Mutating an antibody Fv against a Burkholderiales helix-turn-helix protein

The target, a helix-turn-helix domain-containing protein from Burkholderiales: MNPLEAAISAIGGVGKLAEAIGVGQSAVSNWRARGTTPDAAYCVAIERATSGAVSRRDLRPDDWHLIWPELTASTKSEVA

The starting Fv: VH: QVQLVQSGAEVKKPGASVKVSCKASGYTFTKYLMHWVRQAPGQGLEWMGEIDPKNGDTNYNEKFKSRVTMTRDTSTSTVYMELSSLRSEDTAVYYCARASDDDELALWGQGTTVTVSS VL: DIQMTQSPSSLSASVGDRVTITCRASQGIYNVLAWYQQKPGKAPKLLIYSASSLQTGVPSRFSGSGSGTDFTFTISSLQPEDIATYYCQQEKSFPYTFGQGTKLEIK

The two are predicted to dock like this:
Amino acid sequence: MNPLEAAISAIGGVGKLAEAIGVGQSAVSNWRARGTTPDAAYCVAIERATSGAVSRRDLRPDDWHLIWPELTASTKSEVA
Amino acid sequence: QVQLVQSGAEVKKPGASVKVSCKASGYTFTKYLMHWVRQAPGQGLEWMGEIDPKNGDTNYNEKFKSRVTMTRDTSTSTVYMELSSLRSEDTAVYYCARASDDDELALWGQGTTVTVSS
Amino acid sequence: DIQMTQSPSSLSASVGDRVTITCRASQGIYNVLAWYQQKPGKAPKLLIYSASSLQTGVPSRFSGSGSGTDFTFTISSLQPEDIATYYCQQEKSFPYTFGQGTKLEIK
């Protein structure tokens, strides 16, 4: 499933997602209609709004590790 | 009473411009996108574009992009669609229609007939 | 542009009949599809959104199904007031597009 569509569905619509993350409805509809990836800050906001059902890694699968390198190392010292 | 009320019918000559208004009432004007859809006599529906009343951002159907301008006035809760360089094939009913969270175009204006005659 | 092709273009049926209209998208649109009813001289009225969700106040004899490219709109038992033209629309990609319409008549 497309992660943006999953987020839209989880919140209950384009306008409701927009309200939940503090943008105009056009921002969410443009991401959908242009096939563009939300900016990093909005990916975090979408993750929070969906209570983690759609994560920032889901939304940016190709570059999340470059934007949030701390997430790649989060389990590094768990066993040590 | 949530509603969209459009301006009255227009008769124009080829080459002129027309500006149709759509006044919203009964809801938070800036919350939802406003679309414009037209219908030529005996024909189907054609999406012209949309405007976000919150910030004025627009998306136009490429077919109309060089001739259409959509604007809004938040103080009067009104959106406008202006179509320039009118041709006879622009004769149509022009509708404004509001998007919403849980439906696509659930709220429609009554339509504005624009007749372009030589 | 995503083309929306409705089938049939027109249809005659009797009161009480089950009526089915199909809509095919030229590309995948997930479930981002709506169905509208338009009576002569009136603005379109939204019946179904997100392919299968019934708009508030719409009678339960109307339903929709499908995802991806193939969508179906059904009237389970045709009523006289259902005489209209029906349109599908996608809002997955710009420009948003409507099907050509299906004119429904009573025999």
């Amino acid at each position: 499933m497309n992660p943006l569509e999953a987020a839209i569905s989880a919140i209950g619509g384009v306008g409701k997602l927009a309200e939940a993350i503090g943008v105009g409805q056009s921002a969410v509809s443009n991401w959908r209609a242009r096939g563009t990836t939300p900016d990093a800050a909005y990916c975090v906001a979408i993750e929070r709004a969906t209570s983690g059902a759609v994560s920032r890694r889901d939304l940016r699968p190709d570059d999340w590790h470059l934007i949030w390198p701390e997430l790649t190392a989060s389990t590094k010292s768990e066993v040590a | 009473q949530v509603q969209l009320v459009q301006s009255g019918a227009e008769v124009k000559k080829p080459g002129a411009s027309v500006k149709v208004s759509c006044k919203a009432s009964g809801y938070t004007f800036t919350k939802y996108l406003m679309h414009w859809v037209r219908q030529a006599p005996g024909q189907g529906l054609e999406w012209m574009g949309e405007i976000d009343p919150k910030n004025g951002d627009t998306n136009y159907n490429e077919k109309f992009k060089s001739r259409v301008t959509m604007t809004r006035d938040t103080s009067t809760s009104t959106v406008y669609m202006e179509l320039s360089s009118l041709r006879s094939e622009d004769t149509a009913v022009y509708y404004c229609a509001r998007a919403s969270d849980d439906d696509e175009l659930a709220l429609w204006g009554q339509g504005t007939t624009v007749t372009v005659s030589s | 542009d995503i083309q929306m092709t409705q089938s049939p273009s027109s249809l005659s049926a009797s009161v009480g009949d089950r009526v089915t209209i199909t809509c095919r998208a030229s590309q995948g649109i997930y479930n981002v599809l709506a169905w509208y009813q338009q009576k002569p001289g009136k603005a379109p009225k939204l019946l179904i959104y997100s392919a299968s969700s019934l708009q508030t106040g719409v009678p339960s004899r109307f339903s929709g199904s499908g995802s991806g490219t193939d969508f179906t709109f059904t009237i389970s038992s045709l009523q006289p007031e259902d005489i209209a033209t029906y349109y599908c629309q996608q809002e997955k990609s710009f420009p948003y597009t409507f099907g050509q319409g299906t004119k429904l008549e009573i025999k």

The site took in target N2 and E5 near the N-terminus, K16, and a helical stretch from Q25 to R34. Heavy-chain L33 and D52 met target Q25 and S26 between them, heavy-chain N59 hydrogen-bonded to N30 and R34, and heavy-chain D101 rested against K16. Light-chain Y30 covered target N2 and E5, while light-chain V32, F94 and Y96 lay along R32 to R34.

Numbering is sequential along each chain, and residues without a chain label belong to the target. All structures and outcomes were computed, not measured, with each effect reflecting how a structure predictor rated the interface.

1. The first round combined heavy-chain D102→N + light-chain Y30→F. The aspartate had only grazed target G12, while the tyrosine lay against N2 and E5 and hydrogen-bonded to N2. The variant ranked higher than the start, and both mutations were kept. The phenylalanine preserved the packing without the hydrogen bond, the asparagine brushed G12, G13, V14 and R32, and heavy-chain D103 gained a salt bridge to R32. Removing a charge from a run of acidic residues may have let CDR-H3 settle, although neither mutation was tested alone.

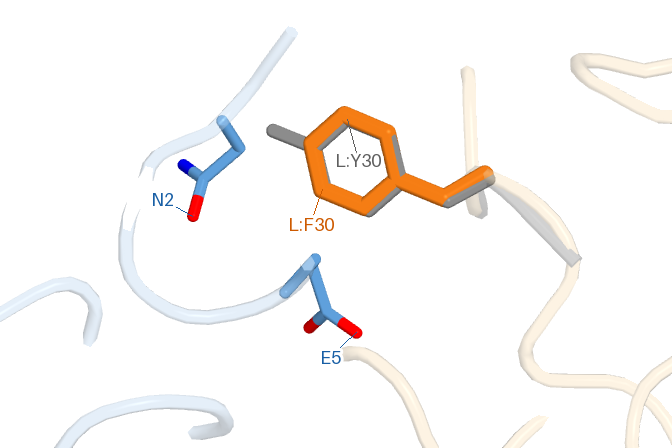
Light-chain Y30→F beside target N2 and E5, with the old side chain in gray, the new one in orange and target residues in blue. Each close-up shows one of several predicted models, with close polar atoms joined by dashes; the description keeps to bonds found in a majority of the models.

2. Next came light-chain F30→Y + K92→Y. The phenylalanine had rested on target N2 and E5, and the lysine had made only glancing contact with R32 and A33. Predicted binding was reduced, so the round 1 design stayed. Light-chain Y30 now reached M1 as well and hydrogen-bonded to the N2 backbone, while light-chain Y92 bonded to N2 and lay against E5 and R32. These added contacts do not explain the decline.

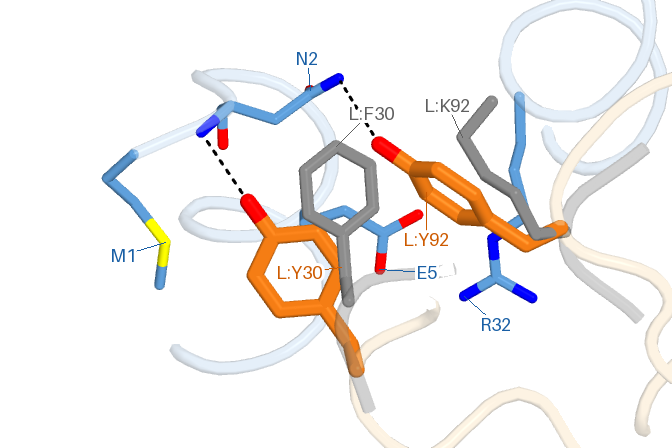
Light-chain F30→Y + K92→Y with target M1, N2, E5 and R32.

3. Heavy-chain D52→I + light-chain K92→Y replaced an aspartate that hydrogen-bonded to both the side chain and backbone of target S26, along with the lysine near R32 and A33. This was a far poorer predicted binder and was dropped. The Fv could not be placed reliably on the target, leaving no new contacts to read. Isoleucine cannot make the aspartate's hydrogen bonds, which may have mattered in this background.

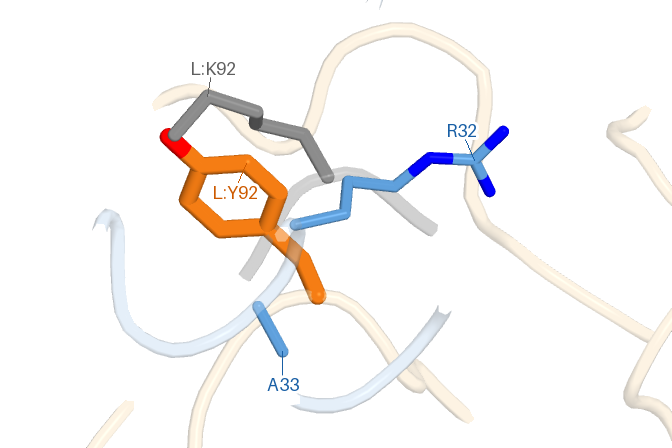
Light-chain K92→Y with target R32 and A33.

4. Heavy-chain N102→D + light-chain K92→Y paired the same lysine replacement with a reversal of the asparagine that skimmed target G12 to V14 and R32. The variant ranked lower than the best design so far and was set aside. The tyrosine again lay against E5 and R32, but the aspartate no longer reached R32, and heavy-chain D103 lost its salt bridge there. Together with round 1, this suggested that a neutral amide suited that part of the loop better than another negative charge.

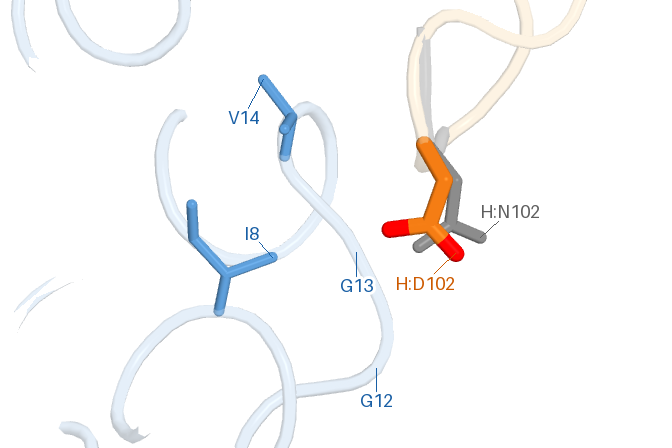
Heavy-chain N102→D with target I8, G12, G13 and V14.

5. This round joined heavy-chain D52→I + heavy-chain N102→D + light-chain K92→Y, changing the hydrogen-bonding partner of target S26 and two residues at the fringe of R32. The combination was predicted to destabilize the complex severely, and none of it was retained. No dependable binding arrangement emerged. The result echoed round 3, so restoring the CDR-H3 aspartate did not rescue the other two mutations.

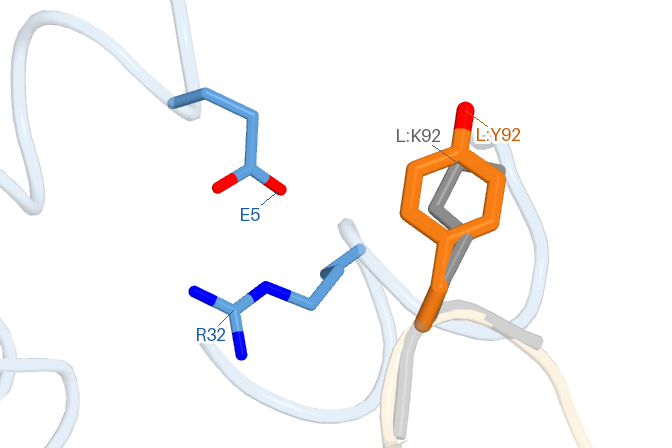
Light-chain K92→Y near target E5 and R32, with the variant laid onto the earlier design's pose.

6. Light-chain F30→Y + E91→Q + K92→Y altered the ring over target N2 and E5, a glutamate that just reached R32, and the lysine beside it. Predicted binding improved, and all three were carried forward. Light-chain Y30 covered M1, N2 and E5, light-chain Y92 covered E5 and R32, and the heavy-chain D103 salt bridge disappeared. This variant differed from that of round 2 only by light-chain E91→Q, so that mutation turned a loss into a gain. Yet the glutamine still only grazed R32, and direct contacts do not explain its effect. Perhaps a partly buried carboxylate had been costly to strip of water, and the similarly sized amide eased that cost.

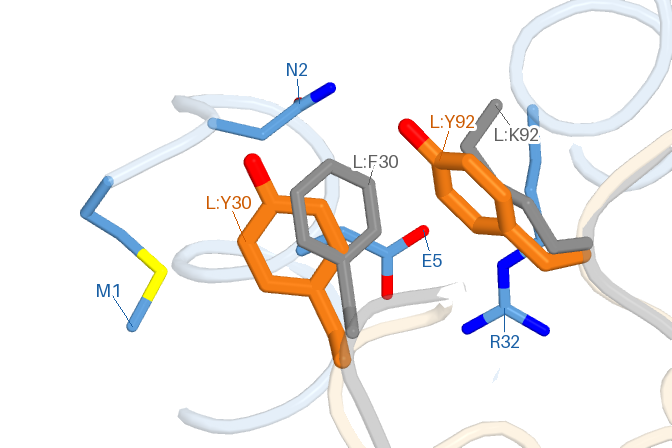
Light-chain F30→Y + K92→Y alongside target M1, N2, E5 and R32.

7. Heavy-chain D52→I + K54→E changed two CDR-H2 residues. The aspartate had touched and hydrogen-bonded to target S26, whereas the lysine had no consistent partner on the target. The pair was predicted to bind better and became the best design so far. The isoleucine sat against S26, and the glutamate made no lasting contact. Elsewhere, heavy-chain E50 gained a hydrogen bond to N30, and the heavy-chain D101 backbone gained one to Q25, suggesting a small reseating of the interface. The same isoleucine had been part of the large losses in rounds 3 and 5, so its acceptance probably depended on the revised light chain, the new glutamate, or both.

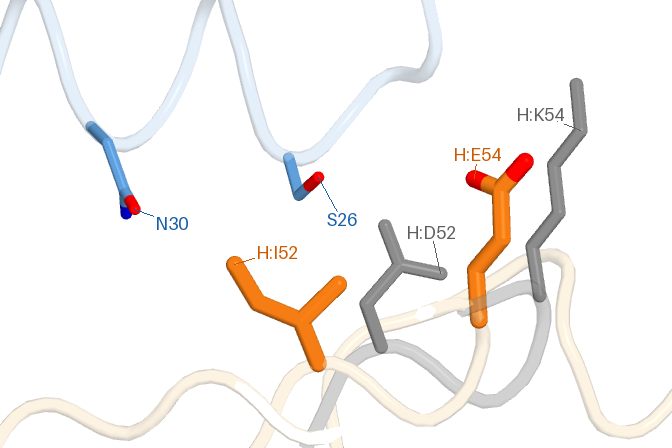
Heavy-chain D52→I + K54→E with target S26 and N30.

8. Light-chain S93→D + F94→W + Y96→A reworked CDR-L3 around target A33. The serine had brushed A33, the tyrosine had pressed against it, and the phenylalanine had covered A33 and R34 while sharing a backbone hydrogen bond with A33. The variant ranked far lower and was discarded. Its position on the target was uncertain. Enlarging one ring and removing the other may have spoiled the fit around the small alanine, though the added charge could also have contributed.

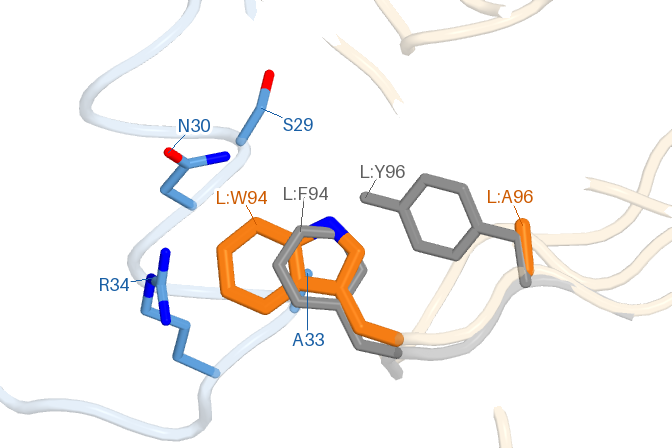
Light-chain F94→W + Y96→A laid onto the earlier design's pose, with target S29, N30, A33 and R34.

9. In heavy-chain D101→Q + light-chain Y30→W, the outgoing aspartate had used its backbone to hydrogen-bond to target Q25 and the G15 backbone, and the tyrosine had lain on N2 and E5. Predicted binding was sharply reduced, leaving the round 7 design in place. The glutamine kept the G15 bond but lost the one to Q25, while the tryptophan touched the same residues as the tyrosine. The aspartate side chain may have helped shape the loop for its backbone bonds, but a penalty from the bulkier ring could not be excluded.

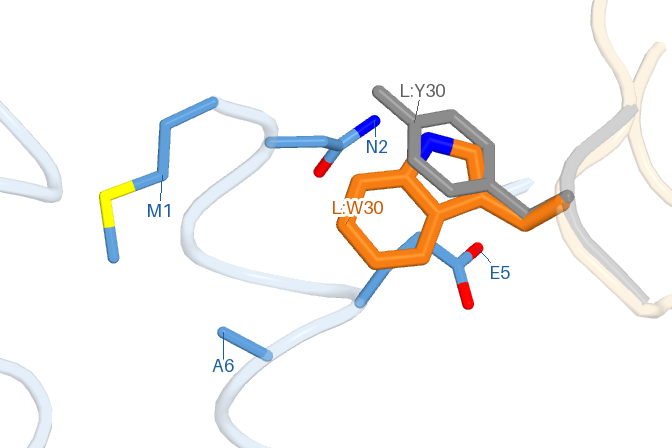
Light-chain Y30→W with target M1, N2, E5 and A6.

10. Heavy-chain Y32→F + heavy-chain D103→E + light-chain Y96→F followed. The heavy-chain tyrosine had scarcely met target Q25, the aspartate had hydrogen-bonded to Q25 and S29, and the light-chain tyrosine had leaned on A33. Although each change was conservative, the variant was predicted to bind much worse and was not kept. It gave no trustworthy pose. The extra methylene of glutamate could have pushed the carboxylate out of register with its partners, but the two lost hydroxyls were not tested separately.

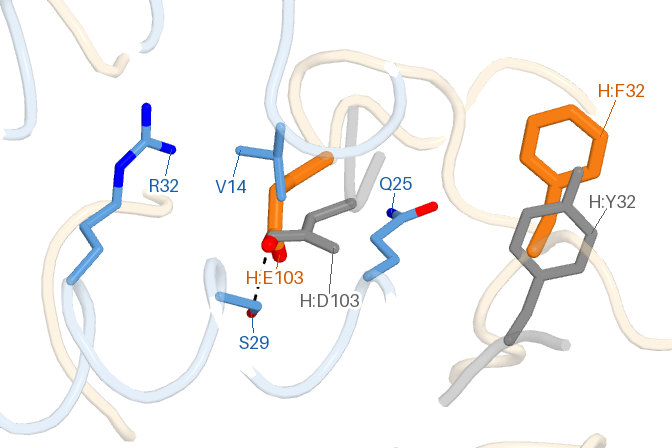
Heavy-chain D103→E + Y32→F with target V14, Q25, S29 and R32.

11. Light-chain Y30→T + Y92→Q exchanged two rings for smaller polar side chains. The first had covered target N2 and E5, and the second had covered E5 and R32 while hydrogen-bonding to N2. The result was a much poorer predicted binder, and both mutations were dropped. The threonine held only E5, the glutamine made only faint contacts, and heavy-chain D101 lost its backbone bond to Q25. The salt bridge from heavy-chain D103 to R32 returned without making up the difference. Broad aromatic faces seemed to suit this patch, probably because they could lie along the aliphatic stems of its charged residues.

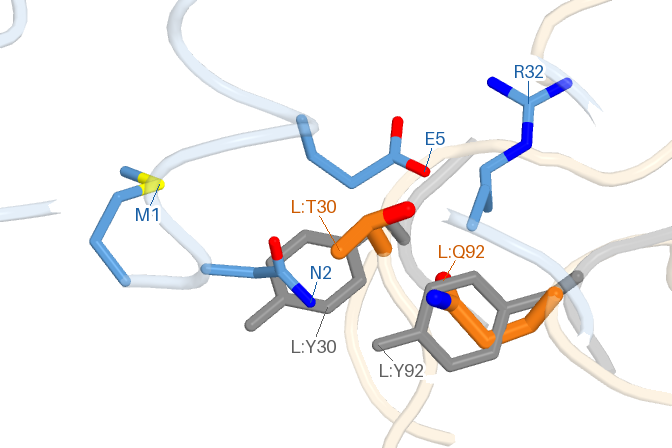
Light-chain Y92→Q + Y30→T with target M1, N2, E5 and R32.

12. Heavy-chain I52→A + D101→G shortened the side chain resting on target S26 and removed that of the residue whose backbone bonded to G15 and Q25. The pair was predicted to destabilize the complex greatly and went no further. No well-defined docking remained. Alanine may have left a gap over S26, and glycine, though capable of the same backbone bonds, may have made CDR-H3 too flexible to hold them.

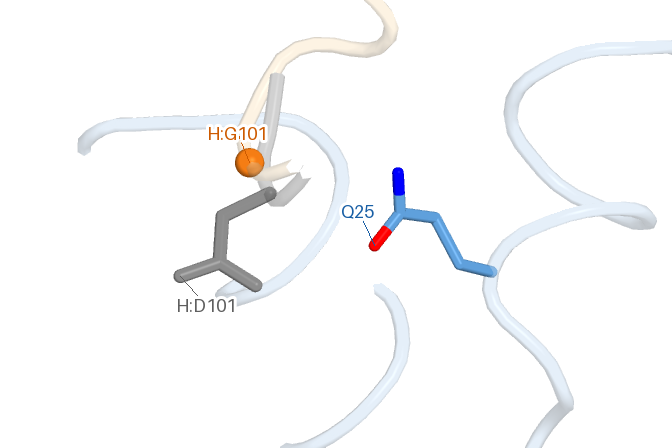
Heavy-chain D101→G near target Q25, with the variant laid onto the earlier design's pose.

13. Heavy-chain E50→G + light-chain Y30→R replaced a hydrogen-bonding partner of target N30 and the ring over N2 and E5. This variant ranked far below the best design so far, which stood. The glycine had no stable contact, and the arginine touched only E5. Light-chain Y92 let go of N2 and R32, and heavy-chain D103 lost its bond to Q25. New contacts formed from heavy-chain I52 to N30, the heavy-chain T58 backbone to R34, and heavy-chain D103 to S29. The Fv appeared to have shifted, and a positive charge near E5 did not offset what was lost.

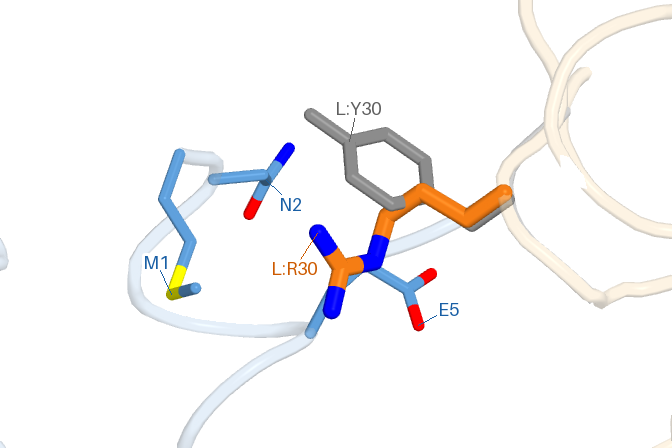
Light-chain Y30→R with target M1, N2 and E5.

14. Heavy-chain S100→N + D101→N changed neighbors whose backbones both hydrogen-bonded to target Q25, the second also pairing with G15. Predicted binding fell steeply, and neither mutation was adopted. The complex was too uncertain for its contacts to be read. Since the original bonds came from the main chain, the likely cause was a change in loop shape, through added bulk at the first position or lost charge at the second.

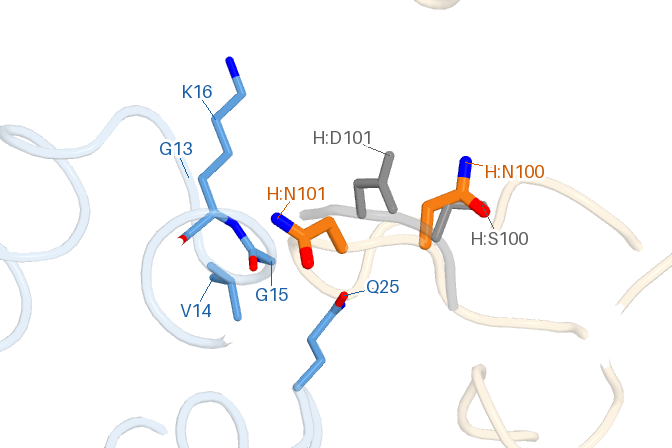
Heavy-chain D101→N + S100→N laid onto the earlier design's pose, with target G13, V14, G15, K16 and Q25.

15. Heavy-chain D101→A + light-chain F94→N replaced the aspartate beside target G15 and Q25 and the ring over A33 and R34. The variant was predicted to bind far worse and was not carried forward. It could not be positioned with confidence. Asparagine offers little of phenylalanine's nonpolar surface, and alanine may have unsettled CDR-H3, so either mutation could have been responsible.

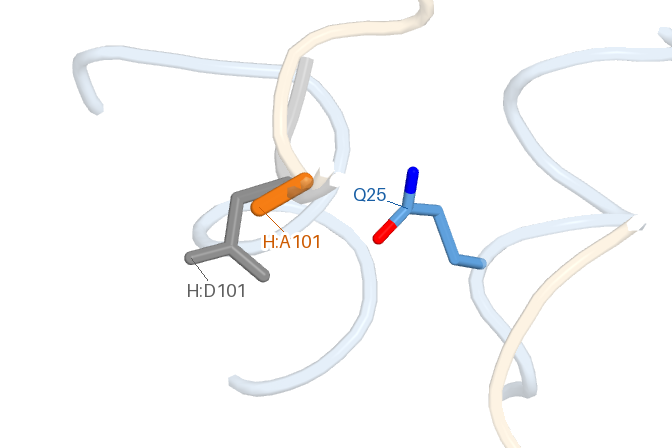
Heavy-chain D101→A beside target Q25, with the variant laid onto the earlier design's pose.

The best design overall came from round 7. It ranked far higher than the start and had a confidently predicted interface. It carried heavy-chain D52→I + K54→E + D102→N and light-chain E91→Q + K92→Y, with light-chain Y30 restored.

Its sequence: VH: QVQLVQSGAEVKKPGASVKVSCKASGYTFTKYLMHWVRQAPGQGLEWMGEIIPENGDTNYNEKFKSRVTMTRDTSTSTVYMELSSLRSEDTAVYYCARASDNDELALWGQGTTVTVSS VL: DIQMTQSPSSLSASVGDRVTITCRASQGIYNVLAWYQQKPGKAPKLLIYSASSLQTGVPSRFSGSGSGTDFTFTISSLQPEDIATYYCQQQYSFPYTFGQGTKLEIK

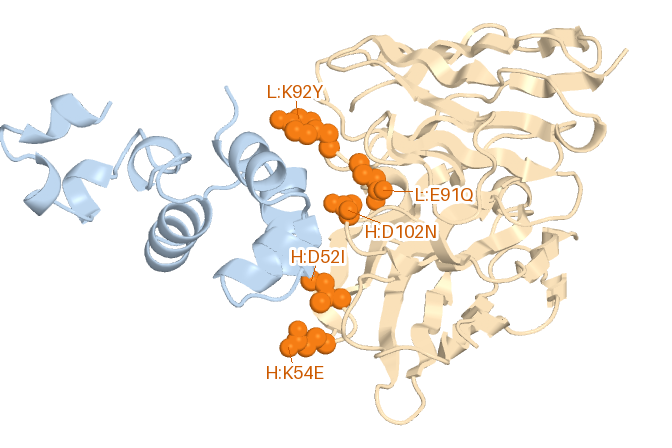
The whole final complex, with the target in pale blue, the binder in pale orange and side chains that differ from the start as orange spheres.

Against this target, the predictions favored polar heavy-chain contacts alongside aromatic light-chain packing. Heavy-chain S100, D101, N102 and D103 supplied short polar residues that bonded to target V14, G15, Q25 and S29, often through backbone atoms. Heavy-chain E50 and N59 provided hydrogen bonds to N30, the latter also to R34. Aliphatic heavy-chain L33 and I52 covered S26, although the isoleucine was favored only together with heavy-chain E54 and the revised light chain. Light-chain Y30, V32 and Y92 spread over N2, E5 and R32, with neutral glutamine preferred to glutamate at light-chain position 91, and the rings of light-chain F94 and Y96 met at A33.

The predictions argued against replacing heavy-chain D101, lengthening heavy-chain D103, trimming heavy-chain E50 or I52, and resizing the light-chain rings, though each warning rests on combined mutations. They favored preserving the CDR-H3 hydrogen bonds and the aromatic cover over securing a salt bridge to target R32.